# Editing a nanobody against a bacterial SCP2 domain

The target is a bacterial protein containing an SCP2 domain, and the sequence may cover only part of it.

Target sequence: MPATLSLVDYFSVALPNILRQRAQHATAAGVNIRFVVTGRGGGTWTLRLRPPSACVVQGAEWKADLIVSITVPQMRHMLAGTFDARRAIARGDIDLRGDVSLLKHVAFLLQAQNPAGQTAQAL

Starting nanobody: QVQLVETGGGLVQPGGSLKLSCAASGSTFGIYIMGWYRQAPGKQRELVATMNRNGRTFSEDSVKGRFTISRDNAKNTVYLQMNSLKPEDTAVYYCNALDLGGGIKDYWGQGTQVTVSS

Structure prediction before any mutation:
């Protein structure tokens, strides 16, 4: 992810393109996931991951099955593959509400720009 | 990695109560987001309640006010207190631990059966 890509551009341009390229995977779960990205350069976006097509909608008017509240710096770390979850949770930089098991599905979609990190941890 | 074992299921009459336990081994609960899920025959597994690392909880509307998730860090155990049980609560109840580490992964217990019937 280029260092100059804004989160607004990511959610409004890059992510919709990723979801279109991966449409069958992106719509399989039939859920809505909201990102509330706090701080300068942030915003609120809801991912509609359901048939007929996945999309990104600005705002919070739709019911979400999972709400991810995260700071701008930590969201940028997540997209860059440098996210330290333990430190972020300890500092209050990330909070999850709802069906938290959905987060791994969303993380897989977001990591479409980072192909090197595919080692699944079993047991 | 963590291993989870659920206990406390059983047969209970409508209106009754049960308390489920989920004991963890191999790691402590302090780094996980804990959750209870349930699956009725022929249905998809659904969320019941979660507890964040800082103790904040969330419950689905269908069980809000009746079910309470709690934890005992010294015993490495999370609980689900279920009150005012209804036949619709009949399901296998599963414990889930979510690790937000580098790979974002979760762990599931084997489940415990809860049956609400007269």
């Amino acid at each position: 992810m280029p260092a100059t890509l804004s989160l607004v551009d990511y959610f409004s341009v890059a992510l919709p393109n990723i979801l279109r390229q991966r449409a069958q995977h992106a719509t399989a779960a039939g859920v809505n996931i909201r990102f509330v990205v706090t701080g300068r350069g942030g915003g609120t976006w809801t991912l509609r991951l359901r048939p007929p097509s996945a999309c990104v909608v600005q705002g919070a008017e739709w019911k979400a099955d999972l709400i991810v509240s995260i700071t701008v710096p930590q969201m940028r770390h997540m997209l860059a593959g440098t996210f330290d979850a333990r430190r972020a949770i300890a500092r209050g930089d990330i909070d999850l509400r709802g069906d938290v098991s959905l987060l791994k599905h969303v993380a897989f979609l977001l990591q479409a720009q980072n192909p090197a990190g595919q080692t699944a941890q079993a047991l | 990695q963590v291993q989870l074992v659920e206990t406390g299921g059983g047969l209970v009459q409508p209106g009754g109560s049960l308390k489920l336990s989920c004991a963890a081994s191999g790691s402590t609960f302090g780094i996980y987001i804990m959750g209870w899920y349930r699956q009725a025959p022929g249905k998809q597994r659904e969320l019941v309640a979660t507890m964040n690392r800082n103790g904040r909880t969330f419950s689905e509307d269908s069980v809000k006010g009746r079910f309470t998730i709690s934890r005992d860090n010294a015993k490495n155990t999370v609980y689900l207190q279920m009150n005012s049980l209804k036949p619709e609560d009949t399901a296998v109840y599963y414990c889930n631990a979510l690790d937000l580490g580098g790979g974002i992964k979760d762990y599931w217990g084997q489940g415990t059966q809860v049956t609400v019937s007269s």

The site spans helical residues such as the target's Ile89, Val100 and Leu103, a strand from Asp95 to Arg97, and a loop bearing Gly98 and Asp99. Numbering runs sequentially along each chain, without an antibody scheme.

All structures and binding effects here come from a model's assessment of the interface, not from measurement. Each round edits the parent, meaning the best design so far.

## Round 1: Ile33Ser and Leu100Lys

The binder's Ile33, in CDR1, packs against the target's Leu96 and Val100, while its Leu100, in CDR3, meets the target's Ile89. What happens when both turn polar?

The pair is predicted to diminish binding, and no reliable pose emerges. Hydroxyl and charged groups probably suit these greasy partners poorly, though either edit could be responsible.

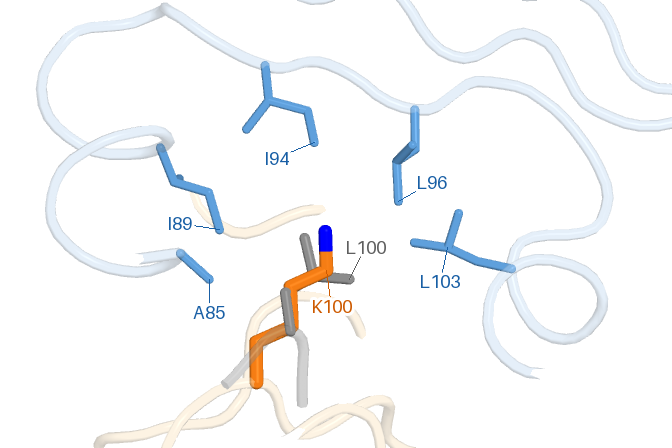
Leu100Lys overlaid on the parent's pose near the target's Ile89 and Leu96, with the old side chain gray, the new orange and target residues blue. Each close-up shows one of several predicted models, with close polar atoms joined by dashes; the description keeps to bonds found in a majority of the models.

## Round 2: Leu98Val and Ile104Arg

In CDR3, Leu98 touches the target's Val100, and Ile104 rests on the target's Leu103, Lys104 and Ala107. How do a shorter side chain and a positive charge fare?

Predicted binding falls, leaving the placement uncertain. Valine may not reach its partner, or arginine may be repelled by the target's lysine.

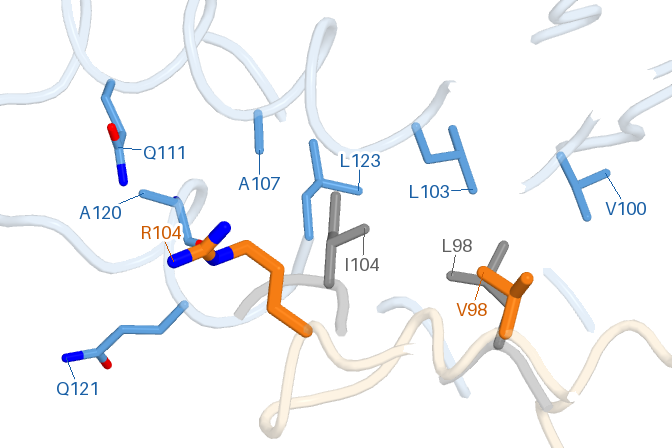
Ile104Arg and Leu98Val with the target's Val100, Leu103 and Ala107.

## Round 3: Ile33Leu

The binder's Ile33 lies against the target's Leu96 and Val100. What does its isomer do?

Leucine is predicted to diminish binding, with no dependable pose. Since size and hydrophobicity are similar, isoleucine's branching pattern probably matters.

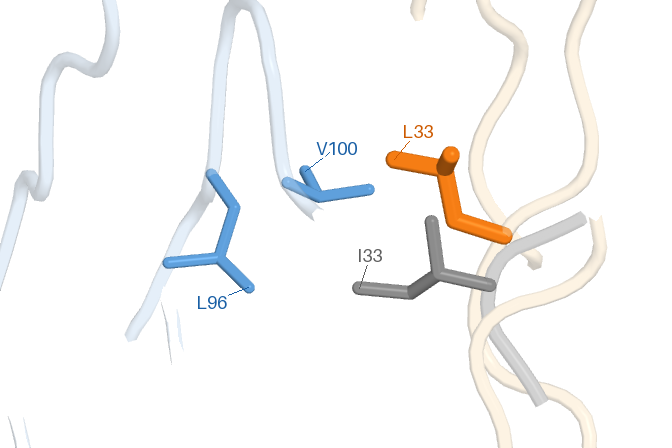
Ile33Leu beside the target's Leu96 and Val100.

## Round 4: Thr50Ser and Leu100Ile

Thr50, in CDR2, contacts the target's Val100, and the binder's Leu100 contacts the target's Ile89. What follows from two conservative swaps?

Together they diminish predicted binding, and the model cannot settle the complex. Losing threonine's methyl group or moving leucine's branch could loosen the packing.

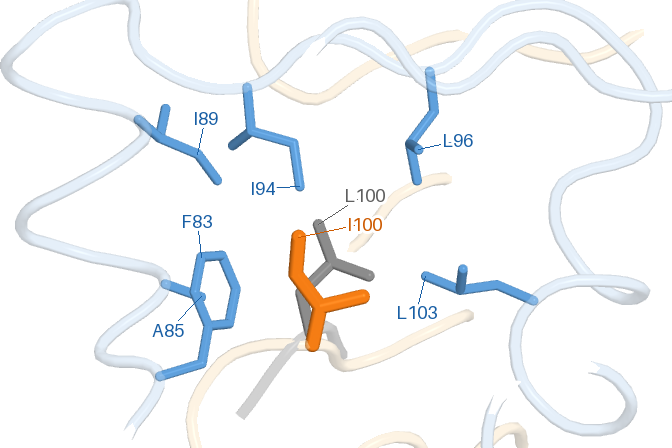
Leu100Ile near the target's Ala85, Ile89 and Leu96.

## Round 5: Ile31Asn

Ile31, in CDR1, leans on the target's Arg86. How does an amide compare?

Binding is expected to diminish, and the docking becomes doubtful. Isoleucine may cover the arginine's hydrocarbon stem better than polar asparagine can.

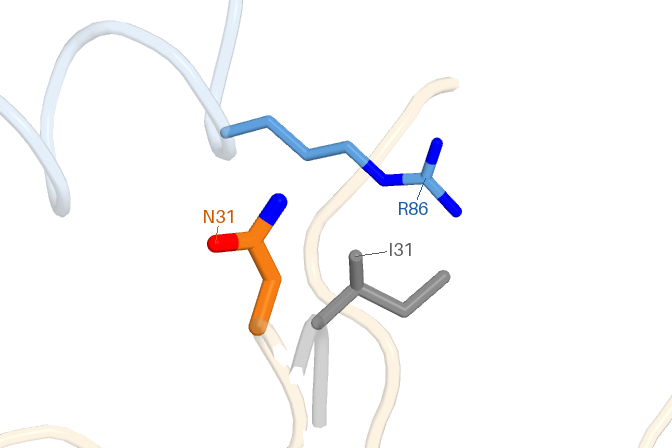
Ile31Asn beside the target's Arg86.

## Round 6: Thr50Pro

The binder's Thr50 packs against the target's Val100. What does proline do here?

This edit is predicted to diminish binding and yields no trustworthy pose. Proline lacks a backbone amide hydrogen and may distort the strand that presents this position.

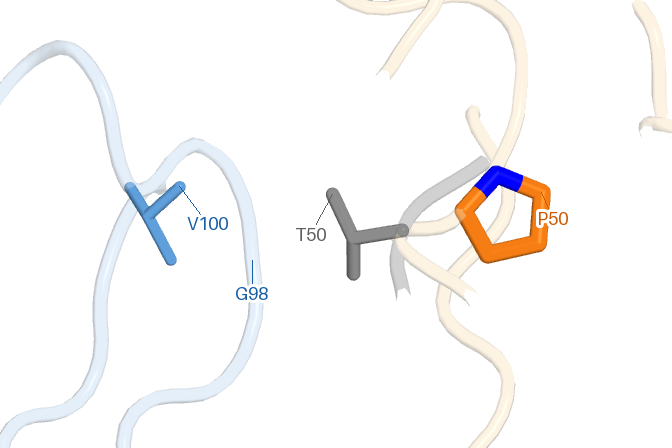
Thr50Pro near the target's Gly98 and Val100.

## Round 7: Phe29Ser

Phe29, in CDR1, makes no consistent contact with the target. What comes of replacing it with serine?

The edit is predicted to boost binding and joins the parent. Ser29 also lacks a steady contact in this comparison, but the binder's Tyr32 now packs against the target's Ile89 and Leu96. Meanwhile, the binder loses Asn52's hydrogen bond to the Leu96 backbone, Arg53's packing on Ile89 and Asp106's packing on Lys104. The benefit seems indirect, perhaps through a reshaped CDR1.

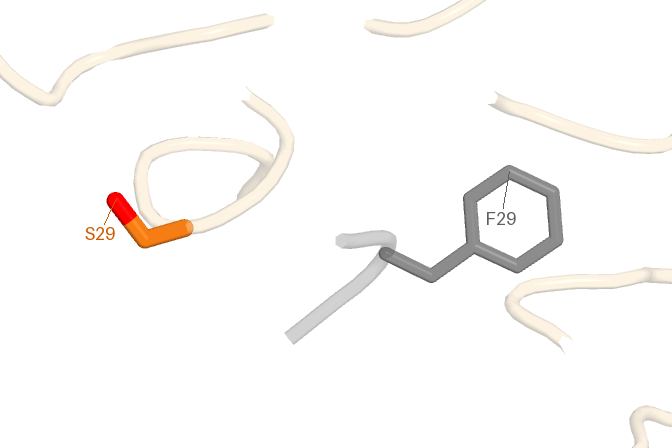
Phe29Ser with the old binder overlaid on the new pose, and no target residue near enough to draw.

## Round 8: Phe58Met and Leu100Ala

Phe58, in CDR2, covers the target's Gly98, and the binder's Leu100 touches the target's Ile89. How do a flexible chain and a methyl group compare?

Predicted binding drops sharply, without a credible pose. Losing the flat ring, shortening the leucine, or both may leave gaps.

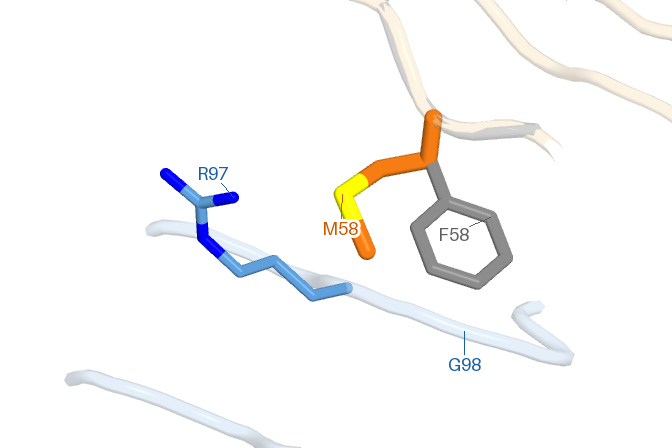
Phe58Met overlaid on the parent's pose by the target's Arg97 and Gly98.

## Round 9: Leu100Tyr

The binder's Leu100 sits against the target's Ile89. What does a larger, aromatic residue bring?

Tyrosine is predicted to diminish binding greatly, and the complex is left unresolved. Its rigid ring and hydroxyl probably fit this nonpolar spot poorly.

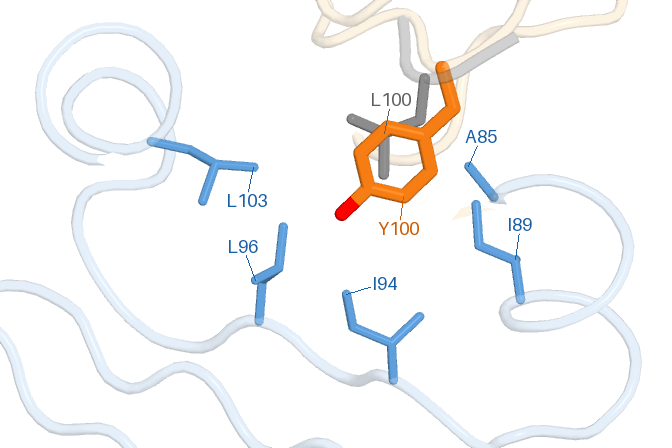
Leu100Tyr overlaid on the parent's pose near the target's Ala85, Ile89 and Leu96.

## Round 10: Ile33Lys

In this parent, the binder's Ile33 packs against the target's Val100. How does lysine fare?

A large loss of binding is predicted, with no reliable placement. Burying a charge is probably costly where even leucine seems a poor fit.

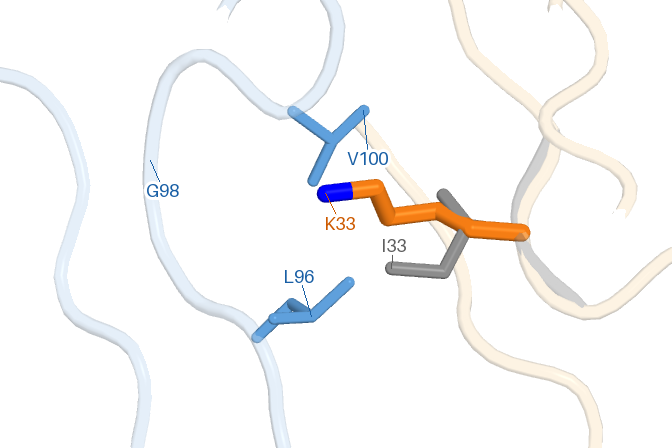
Ile33Lys overlaid on the parent's pose near the target's Leu96 and Val100.

## Round 11: Tyr32Met and Ile104Phe

Tyr32, in CDR1, packs against the target's Ile89 and Leu96 and hydrogen-bonds to its Asp95. The binder's Ile104 touches the target's Leu103 and Lys104. What if one position loses a ring and the other gains one?

The pair is predicted to boost binding, and both edits carry forward. Met32 meets the target's Ala85, Arg86 and Ile89, while Phe104 reaches Met78, Leu103, Ala107, Leu110 and Gln111. The binder's Asn52 trades its hydrogen bond to Asp95 for packing on Ile89, and its Asn54 gains packing on Ile89 and a hydrogen bond to that residue's backbone. Broader hydrophobic coverage may explain the gain, but neither edit is tested alone.

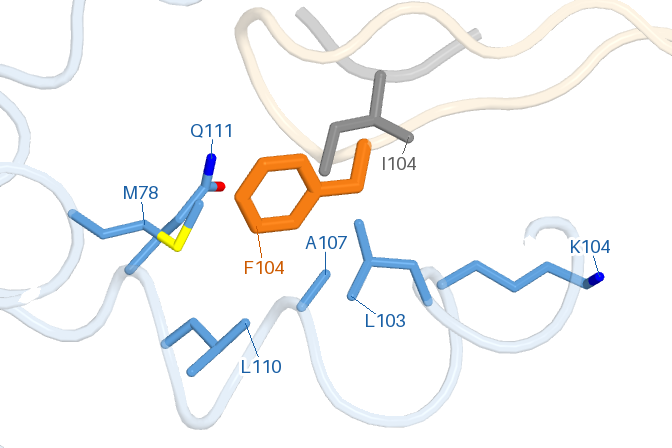
Ile104Phe among the target's Met78, Leu103, Ala107 and Leu110.

## Round 12: Phe58Ala

The binder's Phe58 now lies over the target's Arg97 and Gly98. What happens without its ring?

Alanine is predicted to diminish binding. It keeps no steady target contact, and the binder's Asn52 loses its packing on Ile89. The ring probably helps seat CDR2.

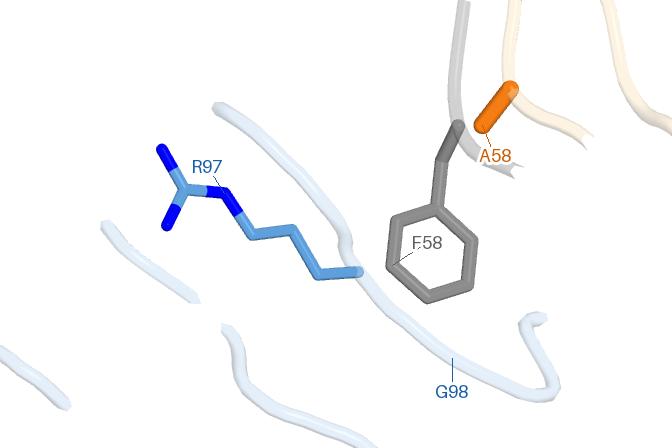
Phe58Ala beside the target's Arg97 and Gly98.

## Round 13: Phe58Leu and Gly103Phe

The binder's Phe58 covers the target's Arg97 and Gly98, while Gly103, in CDR3, only grazes the target's Ala107 and Gln111. What results from these swaps?

Modelled binding diminishes steeply, and no convincing pose remains. Leucine may be a poor substitute for a flat ring, or phenylalanine may crowd the target's helix.

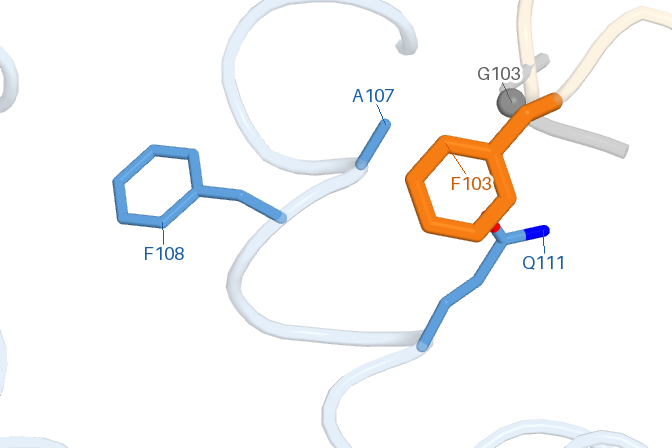
Gly103Phe overlaid on the parent's pose near the target's Ala107, Phe108 and Gln111.

## Round 14: Leu100Ile and Gly103Leu

The binder's Leu100 now contacts the target's Ala85 and Ile89, and its Gly103 brushes Ala107 and Gln111. How do these two aliphatic replacements fare?

They are predicted to diminish binding markedly, leaving the docking uncertain. CDR3 may need glycine's flexibility, although Leu100Ile also appears in the weaker pair of round 4.

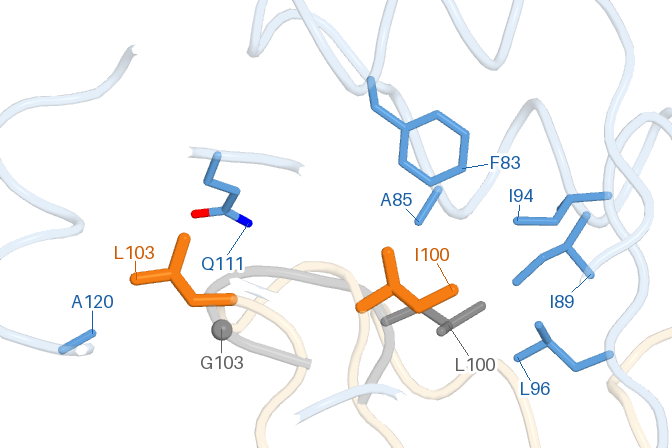
Leu100Ile and Gly103Leu near the target's Ala85, Ile89 and Gln111.

## Round 15: Ser29Pro and Arg56Tyr

The binder's Ser29 now hydrogen-bonds through its backbone to the target's Arg86. Arg56, in CDR2, makes marginal contact with the target's Asp95. What do proline and tyrosine change?

Binding is expected to diminish greatly, with no settled pose. Proline could bend CDR1 unfavorably, and tyrosine removes a positive charge near the aspartate.

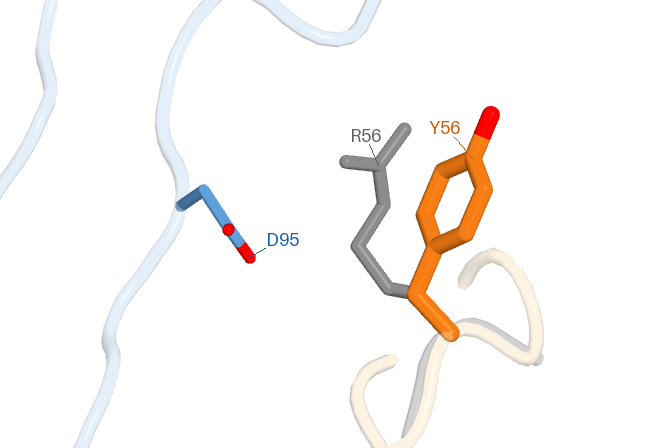
Arg56Tyr overlaid on the parent's pose beside the target's Asp95.

## Round 16: Ile33Leu and Leu100Phe

The binder's Ile33 touches the target's Leu96 and Val100, and its Leu100 touches Ala85 and Ile89. What if both change but stay hydrophobic?

The model predicts much weaker binding and cannot place the nanobody reliably. Both edits echo rounds 3 and 9, suggesting that hydrophobicity cannot make up for shape.

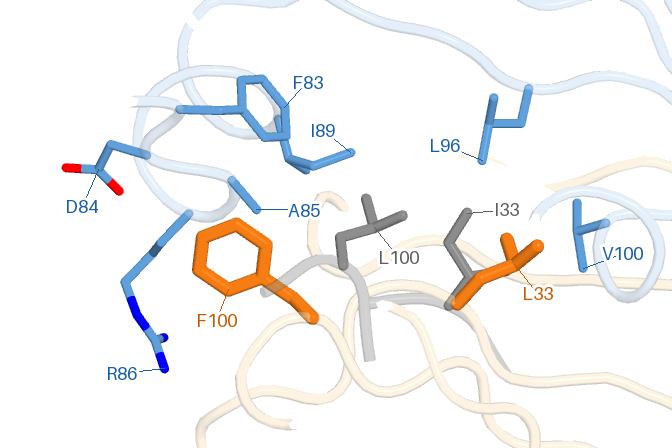
Leu100Phe and Ile33Leu overlaid on the parent's pose near the target's Ala85, Ile89, Leu96 and Val100.

## Round 17: Asn54Val and Phe58His

In CDR2, Asn54 packs against the target's Ile89 and hydrogen-bonds to its backbone, while Phe58 covers the target's Arg97 and Gly98. What if the first turns nonpolar and the second polar?

The pair is predicted to boost binding strongly, and both edits are kept. Val54 retains the Ile89 packing without the hydrogen bond. His58 packs against the target's Asp95 and Arg97 and hydrogen-bonds to Asp95, and the binder's Asp106 gains contact with the target's Ser101. Valine plausibly suits its greasy neighbor, while histidine adds polarity to a flat ring, but their contributions cannot be separated.

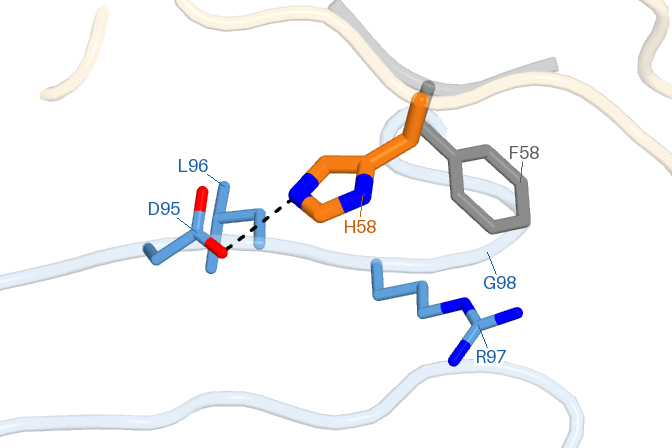
Phe58His beside the target's Asp95, Arg97 and Gly98.

## What this target wants from a binder

The best design carries Phe29Ser, Tyr32Met, Asn54Val, Phe58His and Ile104Phe. Its interface is modelled with confidence, and its predicted binding far exceeds the starting design's.

Final nanobody: QVQLVETGGGLVQPGGSLKLSCAASGSTSGIMIMGWYRQAPGKQRELVATMNRVGRTHSEDSVKGRFTISRDNAKNTVYLQMNSLKPEDTAVYYCNALDLGGGFKDYWGQGTQVTVSS

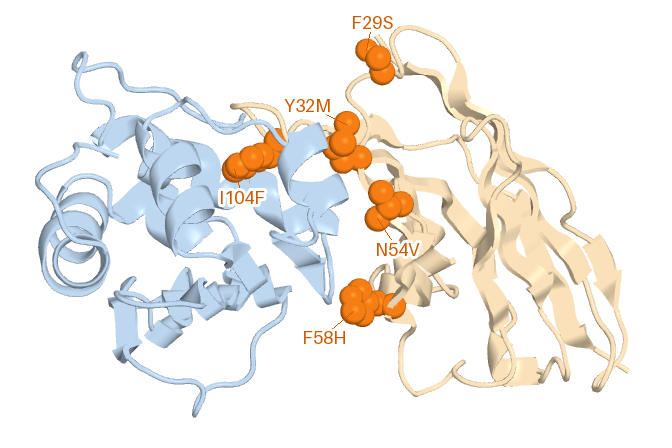
The final complex, with the target pale blue, the binder pale orange and side chains that differ from the start as orange spheres.

The predictions favor closely fitted hydrophobic contacts. The binder's Ile33, Thr50 and Leu98 gather around the target's Val100, and its Met32, Val54 and Leu100 cover Ile89. Its Phe104 spreads across the helical patch from the target's Met78 to Leu110. Serine is preferred to phenylalanine at binder position 29, probably for loop shape.

Polar partners complete the modelled interface. The binder's His58 and Arg56 engage the target's Asp95, its framework Tyr37 hydrogen-bonds to Asp99, and its Asp106 forms a salt bridge with Lys104. Tyr37 and Asp106 are never edited, so their importance is inferred from contacts alone.

In the binder, the predictions argue against leucine or lysine at 33, asparagine at 31, proline at 50, alanine at 58 and tyrosine at 100. Bulk at 103 and arginine at 104 also look unfavorable, though they are tested only alongside other edits.